Engineer: A phenylalanine on one of the target's helices has three nanobody side chains gathered around it. The target is an NADPH-dependent reductive aminase-like C-terminal domain-containing protein from Actinomycetes.

Its sequence is: MMWSILNAWLQGTALLRTAGVDAATYAPFAQQIATVVAEWLPGHAEQVDSGSFRAEVSALETDARAMAHLIEESEAAGVNAELPKLFKAMADRSIAAGHGGEQYPVLIEEFGKPGDA

The starting nanobody is: EVQLVESGGGVVQPGGSLRLSCAASGFTISKALMYWYRQAAGIERELIASISAPGSIYYVDSVKGRFTISRDNSENTMYLQMNSLRAEDTGLYYCAKLESISYDFNTGRITLPLVWGQGTLVTVSS

Modelled complex:
């Protein structure tokens, strides 16, 4: 969990620096975003345990479009986009399997798959 | 309540210098993220420089080494020293203050709303 949060913050920081926003200005805002997302975890845990992934916050397809926007903006600014590309690859496989209308924790099924070639 | 007033624009020859001022009221300039933008005719406003509250400075590549952003906290005023001016530097120059940061969870986009001054015209012509 720790490295994923730090990596996401660093990705956003690198992008916002190209718009003249320093890390000290962004950090307290990023902290607020992380707090809001953390509040979703109890409801997401219930969905993982039940196996019922009804979209309540957003659909996985919507999240994948947001990842695509981040990739496009990062590449246009010359910022490394490996992190959002990893997220999008997982989302795209789940959408191709018919889960595009479901909530984000449906991706637990991607983590249950062997990481084989 | 928050107001920004630019001054110091004018007509100069290529290679000349100008110093722009941005007088701030309604807030403390040393506690804000402040910007200089410019706008050539028919083009969107372009970020050219910023200075953060702790003093971190950003410049766009086209002005690096020619322009210097600074502030005088006793006068609550930001400056832009513009040296080695070129014809392409012609435009309306704005100062701006970051008002807030907004996040849209549906699009994943961050919005940086700004408070703007009225602008001061810089013309570089022979």
């Amino acid at each position: 969990m720790m490295w994923s949060i730090l990596n996401a913050w660093l990705q956003g920081t690198a992008l916002l620096r190209t718009a003249g926003v320093d890390a000290a200005t962004y950090a307290p805002f990023a902290q607020q975003i992380a707090t809001v997302v953390a509040e979703w975890l109890p409801g997401h845990a219930e969905q993982v345990d039940s196996g019922s992934f009804r979209a309540e916050v957003s659909a996985l397809e919507t999240d994948a479009r947001a990842m695509a926007h981040l990739i496009e903006e990062s590449e246009a600014a010359g910022v490394n986009a490996e992190l959002p590309k990893l997220f999008k690859a997982m989302a795209d496989r789940s959408i191709a399997a018919g889960h595009g209308g479901e909530q984000y924790p449906v991706l637990i099924e991607e983590f249950g798959k062997p990481g084989d070639a | 309540e928050v107001q920004l007033v630019e001054s110091g624009g004018g007509v100069v020859q290529p290679g000349g210098s100008l110093r722009l001022s941005c007088a701030a009221s309604g807030f403390t300039i040393s506690k804000a993220l402040m910007y200089w933008y410019r706008q050539a005719a028919g083009i969107e406003r372009e970020l050219i420089a910023s200075i953060s509250a702790p003093g971190s400075i950003y410049y766009v590549d086209s002005v690096k080494g020619r322009f210097t952003i600074s502030r005088d906290n006793s006068e609550n005023t930001m400056y832009l020293q513009m040296n080695s001016l070129r014809a392409e530097d012609t435009g309306l120059y704005y100062c701006a203050k970051l008002e807030s940061i907004s996040y849209d969870f549906n699009t994943g986009r961050i919005t940086l709303p700004l408070v703007w001054g009225q602008g001061t015209l810089v013309t570089v012509s022979s």

How do they meet?

Analyst: That residue is target Phe29, touched by Ile101, Tyr103 and Ile110 of the binder's CDR3 loop. CDR1 and CDR2 lie along target Ala19 to Asp22. Numbering is sequential along each chain, with no antibody scheme. Every structure and outcome here reflects a computed view of the interface, not a laboratory measurement.

Engineer: The starting binder is our incumbent, the design to beat. What does L33A+S100K do to it?

Analyst: Binder Leu33 rests against target Val21, while Ser100 has no steady contact. The pair is predicted to weaken binding. The mutant cannot be placed reliably. Alanine may be too short to cover the valine, but the lysine could also contribute.

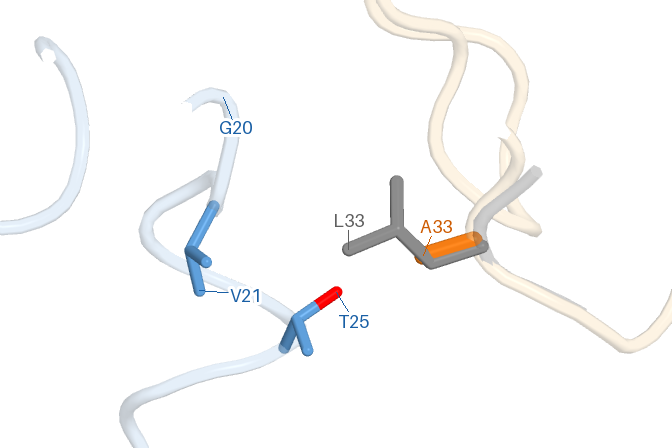
L33A is shown with the old side chain gray, the new one orange, and target Gly20, Val21 and Thr25 blue. Here and below, any dashes link polar atoms that lie close in one sampled model; the description keeps to bonds found in a majority of the models.

Engineer: And L33T+I101F?

Analyst: This changes the binder's leucine on target Val21 and its isoleucine on target Phe29. The calculation disfavors it. No dependable pose emerges, though a more polar residue at 33 or a rigid ring at 101 might fit these nonpolar partners poorly.

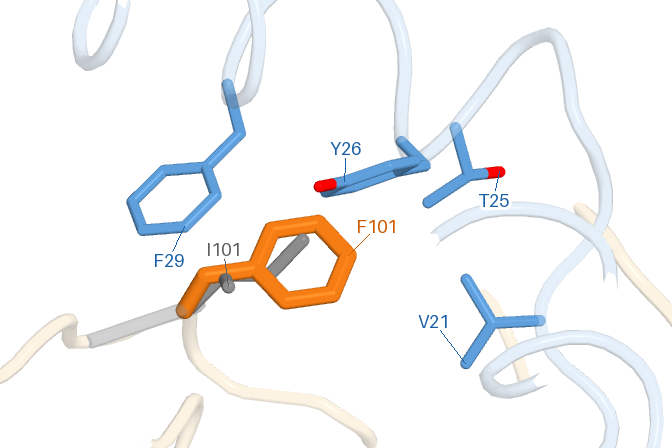
I101F appears with target Val21, Thr25, Tyr26 and Phe29.

Engineer: What about S56T+I101R?

Analyst: Ser56 in CDR2 lies against target Asp22, and Ile101 against target Phe29. The result is a large predicted loss, with the pose uncertain. A charge beside the phenylalanine is a plausible cause, although the two mutations are not separated.

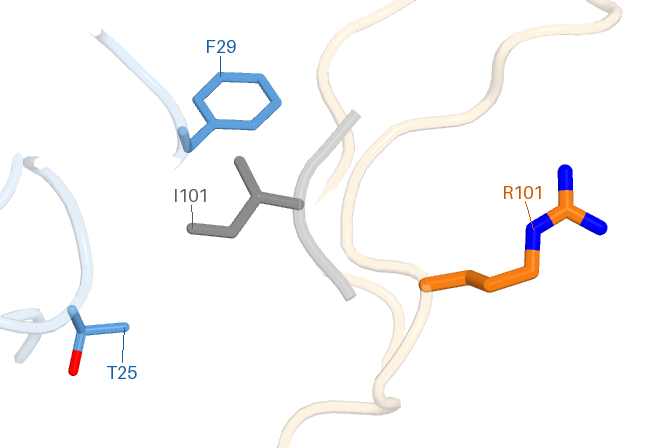
I101R is overlaid on the incumbent's pose beside target Thr25 and Phe29.

Engineer: How does Y58N+R109N fare?

Analyst: Binder Tyr58 covers target Gly20, while Arg109 leans on target His69 and forms a salt bridge with Glu73. The mutant is predicted to destabilize the complex greatly. Its placement is unresolved, but short, neutral asparagines offer neither a broad ring nor a positive charge.

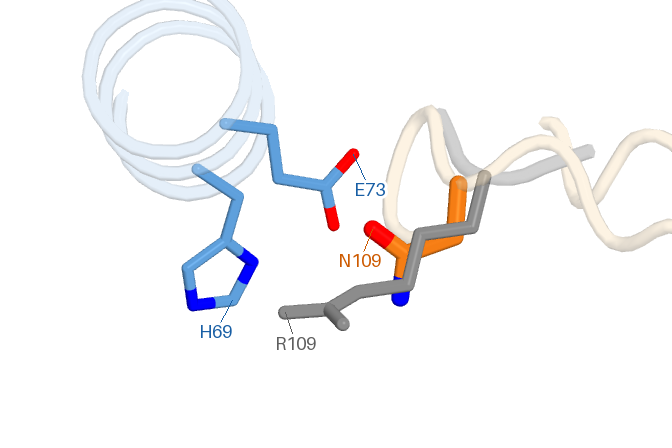
R109N is shown with target His69 and Glu73.

Engineer: What happens with I101M+N106F?

Analyst: Both are in CDR3, where Ile101 touches target Phe29 and Asn106 only grazes target Thr62 and Ala66. This is a large predicted gain, and the mutant becomes the incumbent. Met101 keeps Phe29 and adds target Thr25, while Phe106 settles against target Ser58. Methionine's flexible reach and the new ring probably extend the packing, but neither can take the credit alone.

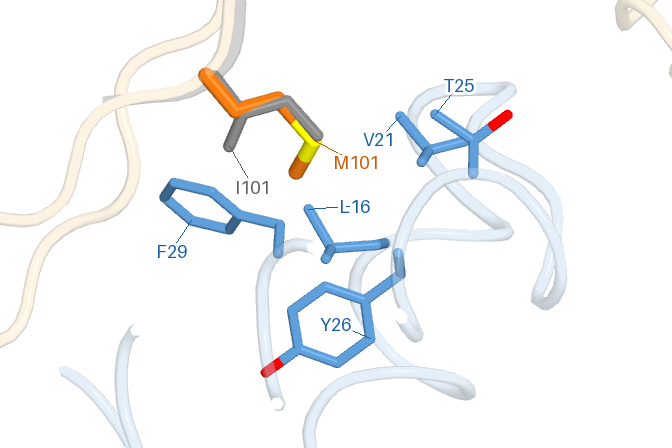
I101M appears among target Leu16, Val21, Thr25, Tyr26 and Phe29.

Engineer: On that background, what about S102T?

Analyst: Binder Ser102 just brushes target Phe29. The mutation is predicted to be harmless but offers no clear gain, so serine stays. Threonine makes the same glancing contact, suggesting its extra methyl group has little to do.

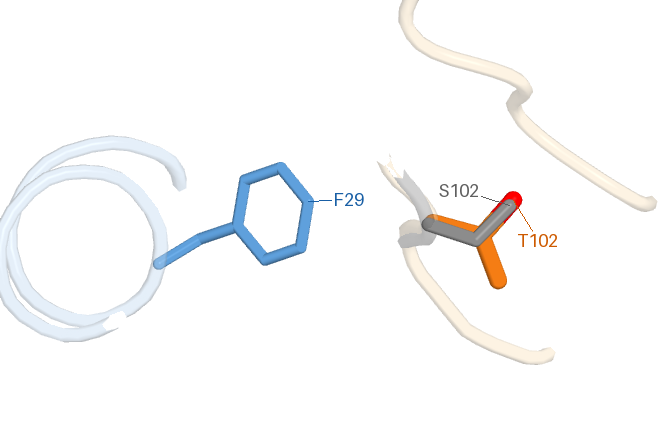
S102T is shown beside target Phe29.

Engineer: And K31E+S56T?

Analyst: Lys31 in CDR1 has no steady partner, and Ser56 touches target Asp22. The pair is predicted to strengthen binding, and both mutations join the incumbent. Glu31 also lacks a steady partner and Thr56 still touches Asp22, so the contacts do not explain the gain.

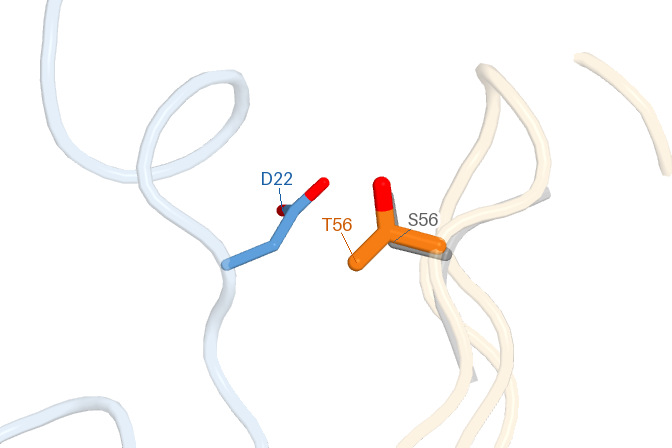
S56T is shown beside target Asp22.

Engineer: How about Y58E+M101L?

Analyst: In the incumbent, Tyr58 lies over target Thr18 and Gly20 and hydrogen-bonds to the Thr18 backbone. Met101 spans target Thr25 and Phe29. The calculation strongly disfavors this mutant and finds no trustworthy pose. Losing the ring, the unbranched methionine or both could be responsible.

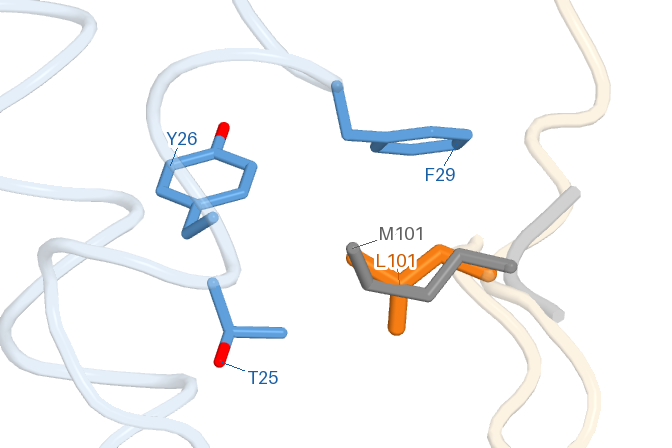
M101L appears with target Thr25, Tyr26 and Phe29.

Engineer: What does M101K do alone?

Analyst: It replaces only the methionine on target Thr25 and Phe29, and it is predicted to weaken binding sharply. The geometry is uncertain, but the loss belongs to this position. Lysine is also long and flexible, so the likely problem is its charge in a largely nonpolar spot.

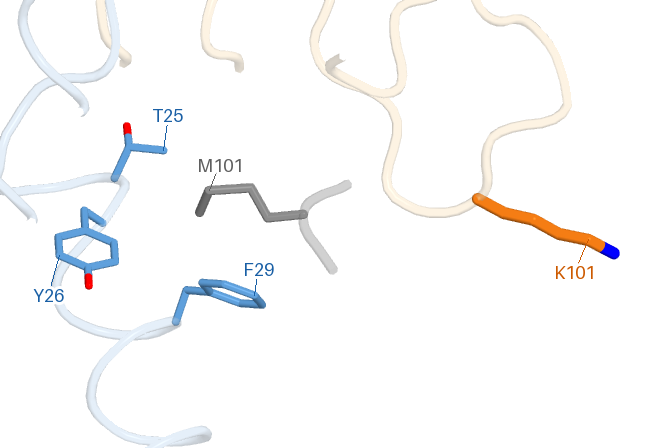
M101K is overlaid on the incumbent's pose near target Thr25, Tyr26 and Phe29.

Engineer: What about L33N+Y35K in CDR1?

Analyst: Leu33 contacts target Val21, while Tyr35 rests on target Gly20 and hydrogen-bonds to the Ala19 backbone. The pair is predicted to be very harmful. Asn33 gains a hydrogen bond to target Thr25, Lys35 bonds to the Ala19 and Gly20 backbone, and binder Leu112 picks up target Leu16. However, binder Ser50 loses its packing against Gly20, and Tyr58 its bond to target Thr18. The new polar contacts apparently cannot repay the lost packing and the cost of shedding water.

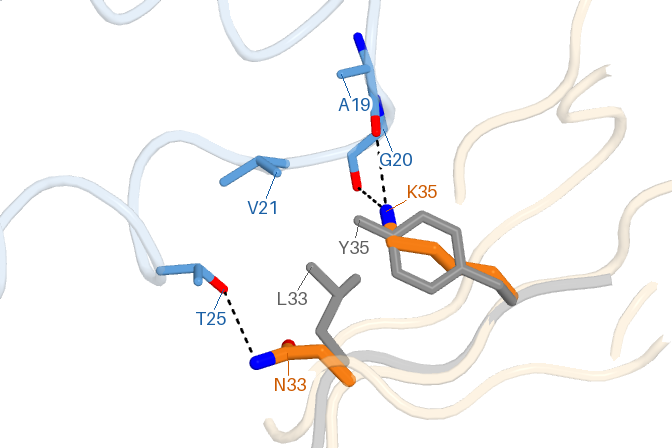
L33N+Y35K is shown with target Ala19, Gly20, Val21 and Thr25.

Engineer: And M101Y+F105Y?

Analyst: Met101 sits on target Thr25 and Phe29, and Phe105 on a hydrophobic patch of target Ile33, Val36 and Trp40. The predicted loss is large, and no pose is convincing. Tyrosine may be too bulky at 101, or its hydroxyl may be unwelcome at 105.

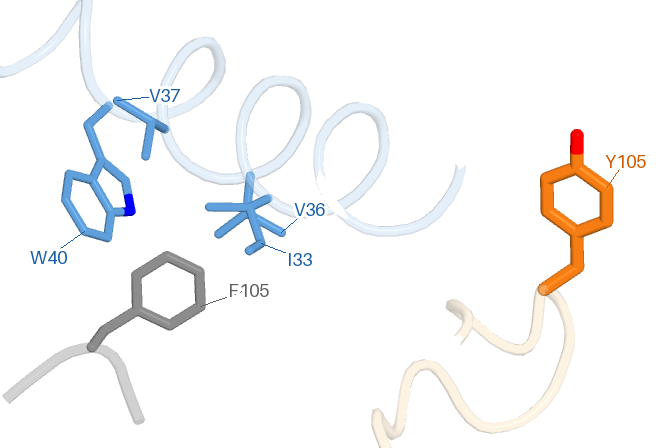
F105Y is overlaid on the incumbent's pose with target Ile33, Val36, Val37 and Trp40.

Engineer: How does M101V+F106W compare?

Analyst: It alters the same methionine and the binder ring that meets target Ser58. It is predicted to destabilize the complex severely. Without a reliable pose, one can only infer that valine reaches too little or tryptophan needs too much room.

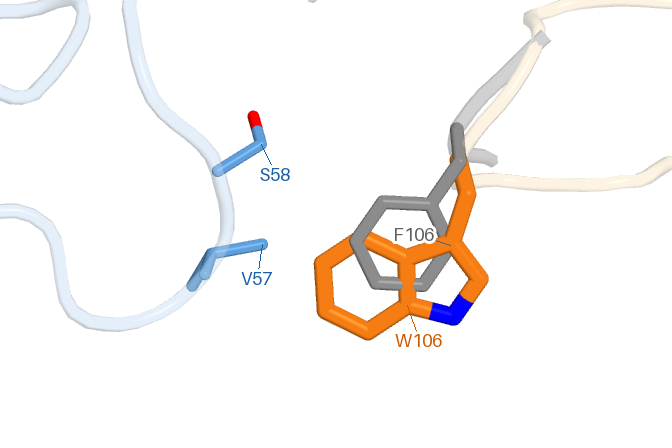
F106W appears beside target Val57 and Ser58.

Engineer: What about T56E+M101Q?

Analyst: Thr56 adjoins target Asp22, and Met101 adjoins target Thr25 and Phe29. The mutant is heavily disfavored by the calculation, and its contacts are unclear. Glutamate could repel the aspartate, while glutamine has roughly methionine's length but puts a polar amide near the phenylalanine.

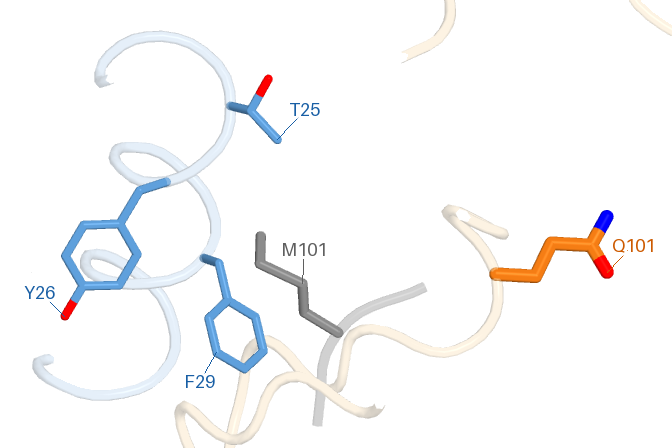
M101Q is overlaid on the incumbent's pose near target Thr25, Tyr26 and Phe29.

Engineer: And Y58M+Y103N?

Analyst: Tyr58 engages target Thr18 and Gly20, and Tyr103 lies across target Phe29 and Ile33. Replacing both is predicted to weaken binding greatly. Met58 touches target Arg17, Gly20 and Asp22 but lacks the backbone hydrogen bond. Asn103 keeps both partners, presumably with less nonpolar surface. Touching the same residues need not mean covering them equally well.

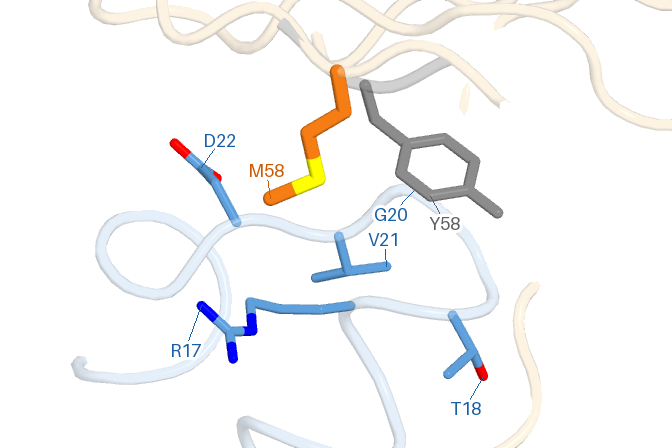
Y58M is shown with target Arg17, Thr18, Gly20, Val21 and Asp22.

Engineer: What comes of Y58H+L98H?

Analyst: Besides that tyrosine on target Thr18 and Gly20, this changes Leu98 in CDR3, which skims target Thr25. It brings a large predicted loss and no settled pose. Histidine may not reach the backbone as tyrosine does, or a polar ring at 98 may disturb the loop.

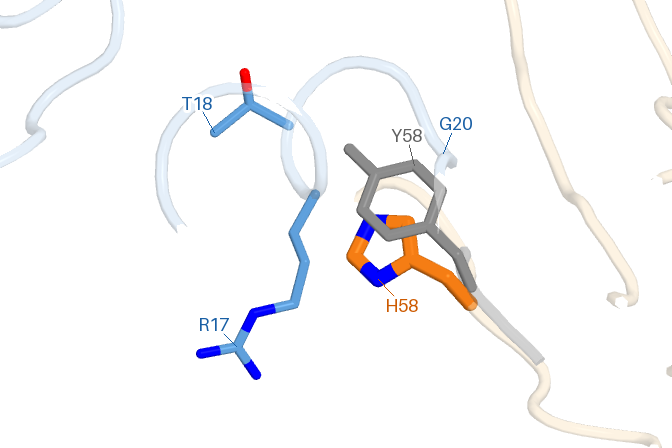
Y58H is overlaid on the incumbent's pose beside target Arg17, Thr18 and Gly20.

Engineer: How about E31K+M101L?

Analyst: Binder Glu31 has no lasting contact, and Met101 bridges target Thr25 and Phe29. The combination is predicted to be very harmful. The restored Lys31 finds no steady partner, while Leu101 keeps Phe29 but trades Thr25 for target Tyr26. Both Leu101 mutants fare badly, hinting that shape matters as well as hydrophobicity, though each carries a second mutation.

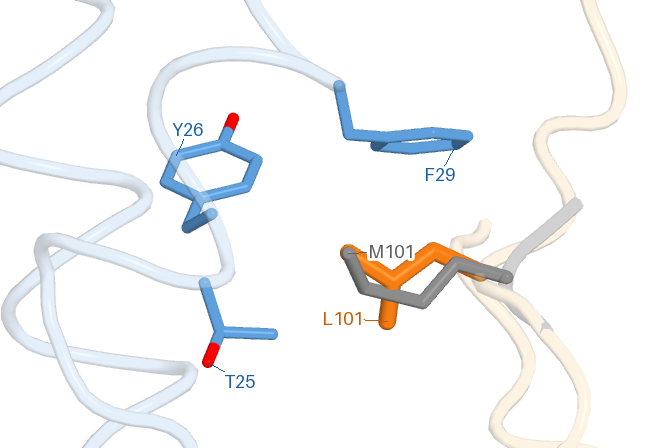
M101L is shown against target Thr25, Tyr26 and Phe29.

Engineer: What does S100E do?

Analyst: Ser100 in CDR3 makes no consistent contact with the target. The mutation is favored by the calculation and enters the incumbent. Glu100 makes no consistent contact either, so direct interactions do not explain this. An effect on the loop's conformation is one possibility.

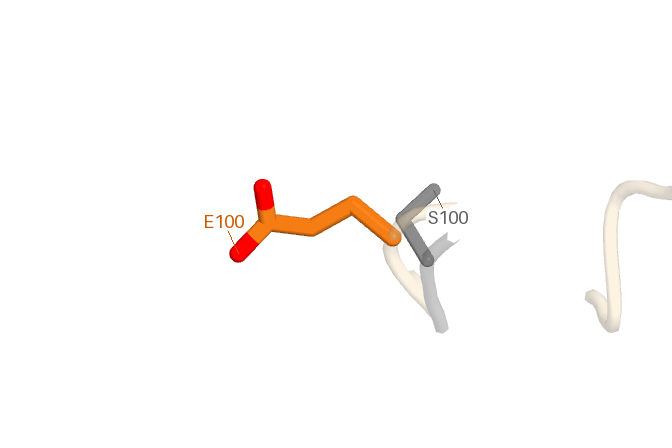
S100E is shown with no target residue close enough to draw.

Engineer: And Y35L+F105I?

Analyst: Tyr35 bonds to the target's Ala19 backbone and covers Gly20, while Phe105 now contacts target Ile33, Val36, Val37 and Trp40. The pair is predicted to destabilize the complex. Leu35 scarcely reaches Ala19, and Ile105 retains only Trp40. Both smaller side chains seem to leave useful surface uncovered.

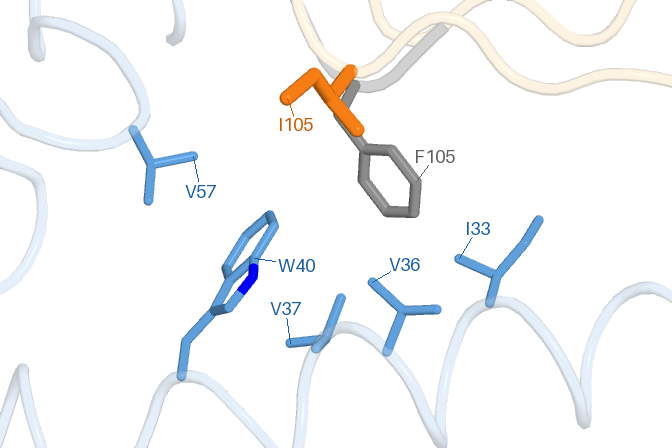
F105I appears with target Ile33, Val36, Val37, Trp40 and Val57.

Engineer: Which design ranks highest overall?

Analyst: The one carrying K31E+S56T+S100E+I101M+N106F. The calculation favors it strongly over the start, with moderate confidence in its interface.

Its sequence is: EVQLVESGGGVVQPGGSLRLSCAASGFTISEALMYWYRQAAGIERELIASISAPGTIYYVDSVKGRFTISRDNSENTMYLQMNSLRAEDTGLYYCAKLEEMSYDFFTGRITLPLVWGQGTLVTVSS

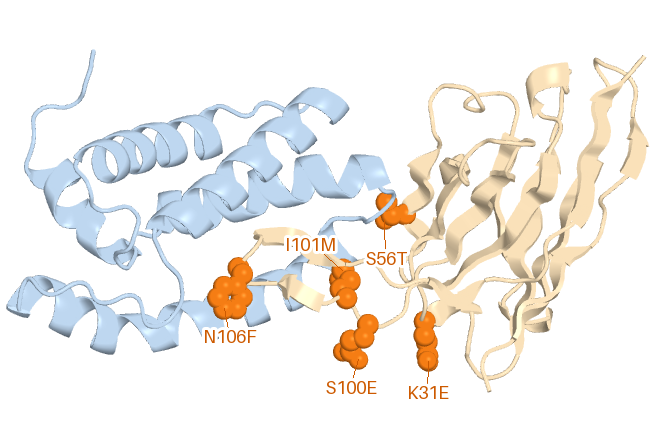
The whole final complex has the target in pale blue, the binder in pale orange, and side chains that differ from the start as orange spheres.

Engineer: So what does this target want from a binder?

Analyst: The predictions favor broad hydrophobic coverage of its helical surface by CDR3. Binder Met101, Tyr103 and Ile110 surround target Phe29, Phe105 covers the target patch from Ile33 to Trp40, and Phe106 reaches target Ser58. Position 101 appears to suit a flexible, unbranched, nonpolar chain. Binder Arg109 adds a hydrogen bond to target His69.

Along target Thr18 to Asp22, they favor packing combined with hydrogen bonds. Binder Tyr35, Ser50 and Tyr58 bond to the target backbone, Leu33 and Leu112 cover target Val21, and the small, polar Ser52 and Thr56 meet target Asp22. Glutamate is favored at binder position 100, and at 31 in company with Thr56, for reasons the contacts leave open.

The clearest thing to avoid is lysine at 101. On the less direct evidence of paired mutations, the predictions also discourage the other replacements tried for Met101, shrinking Leu33, and giving up the binder's large aromatic side chains at 35, 58, 103 and 105, even when a substitute offers new hydrogen bonds.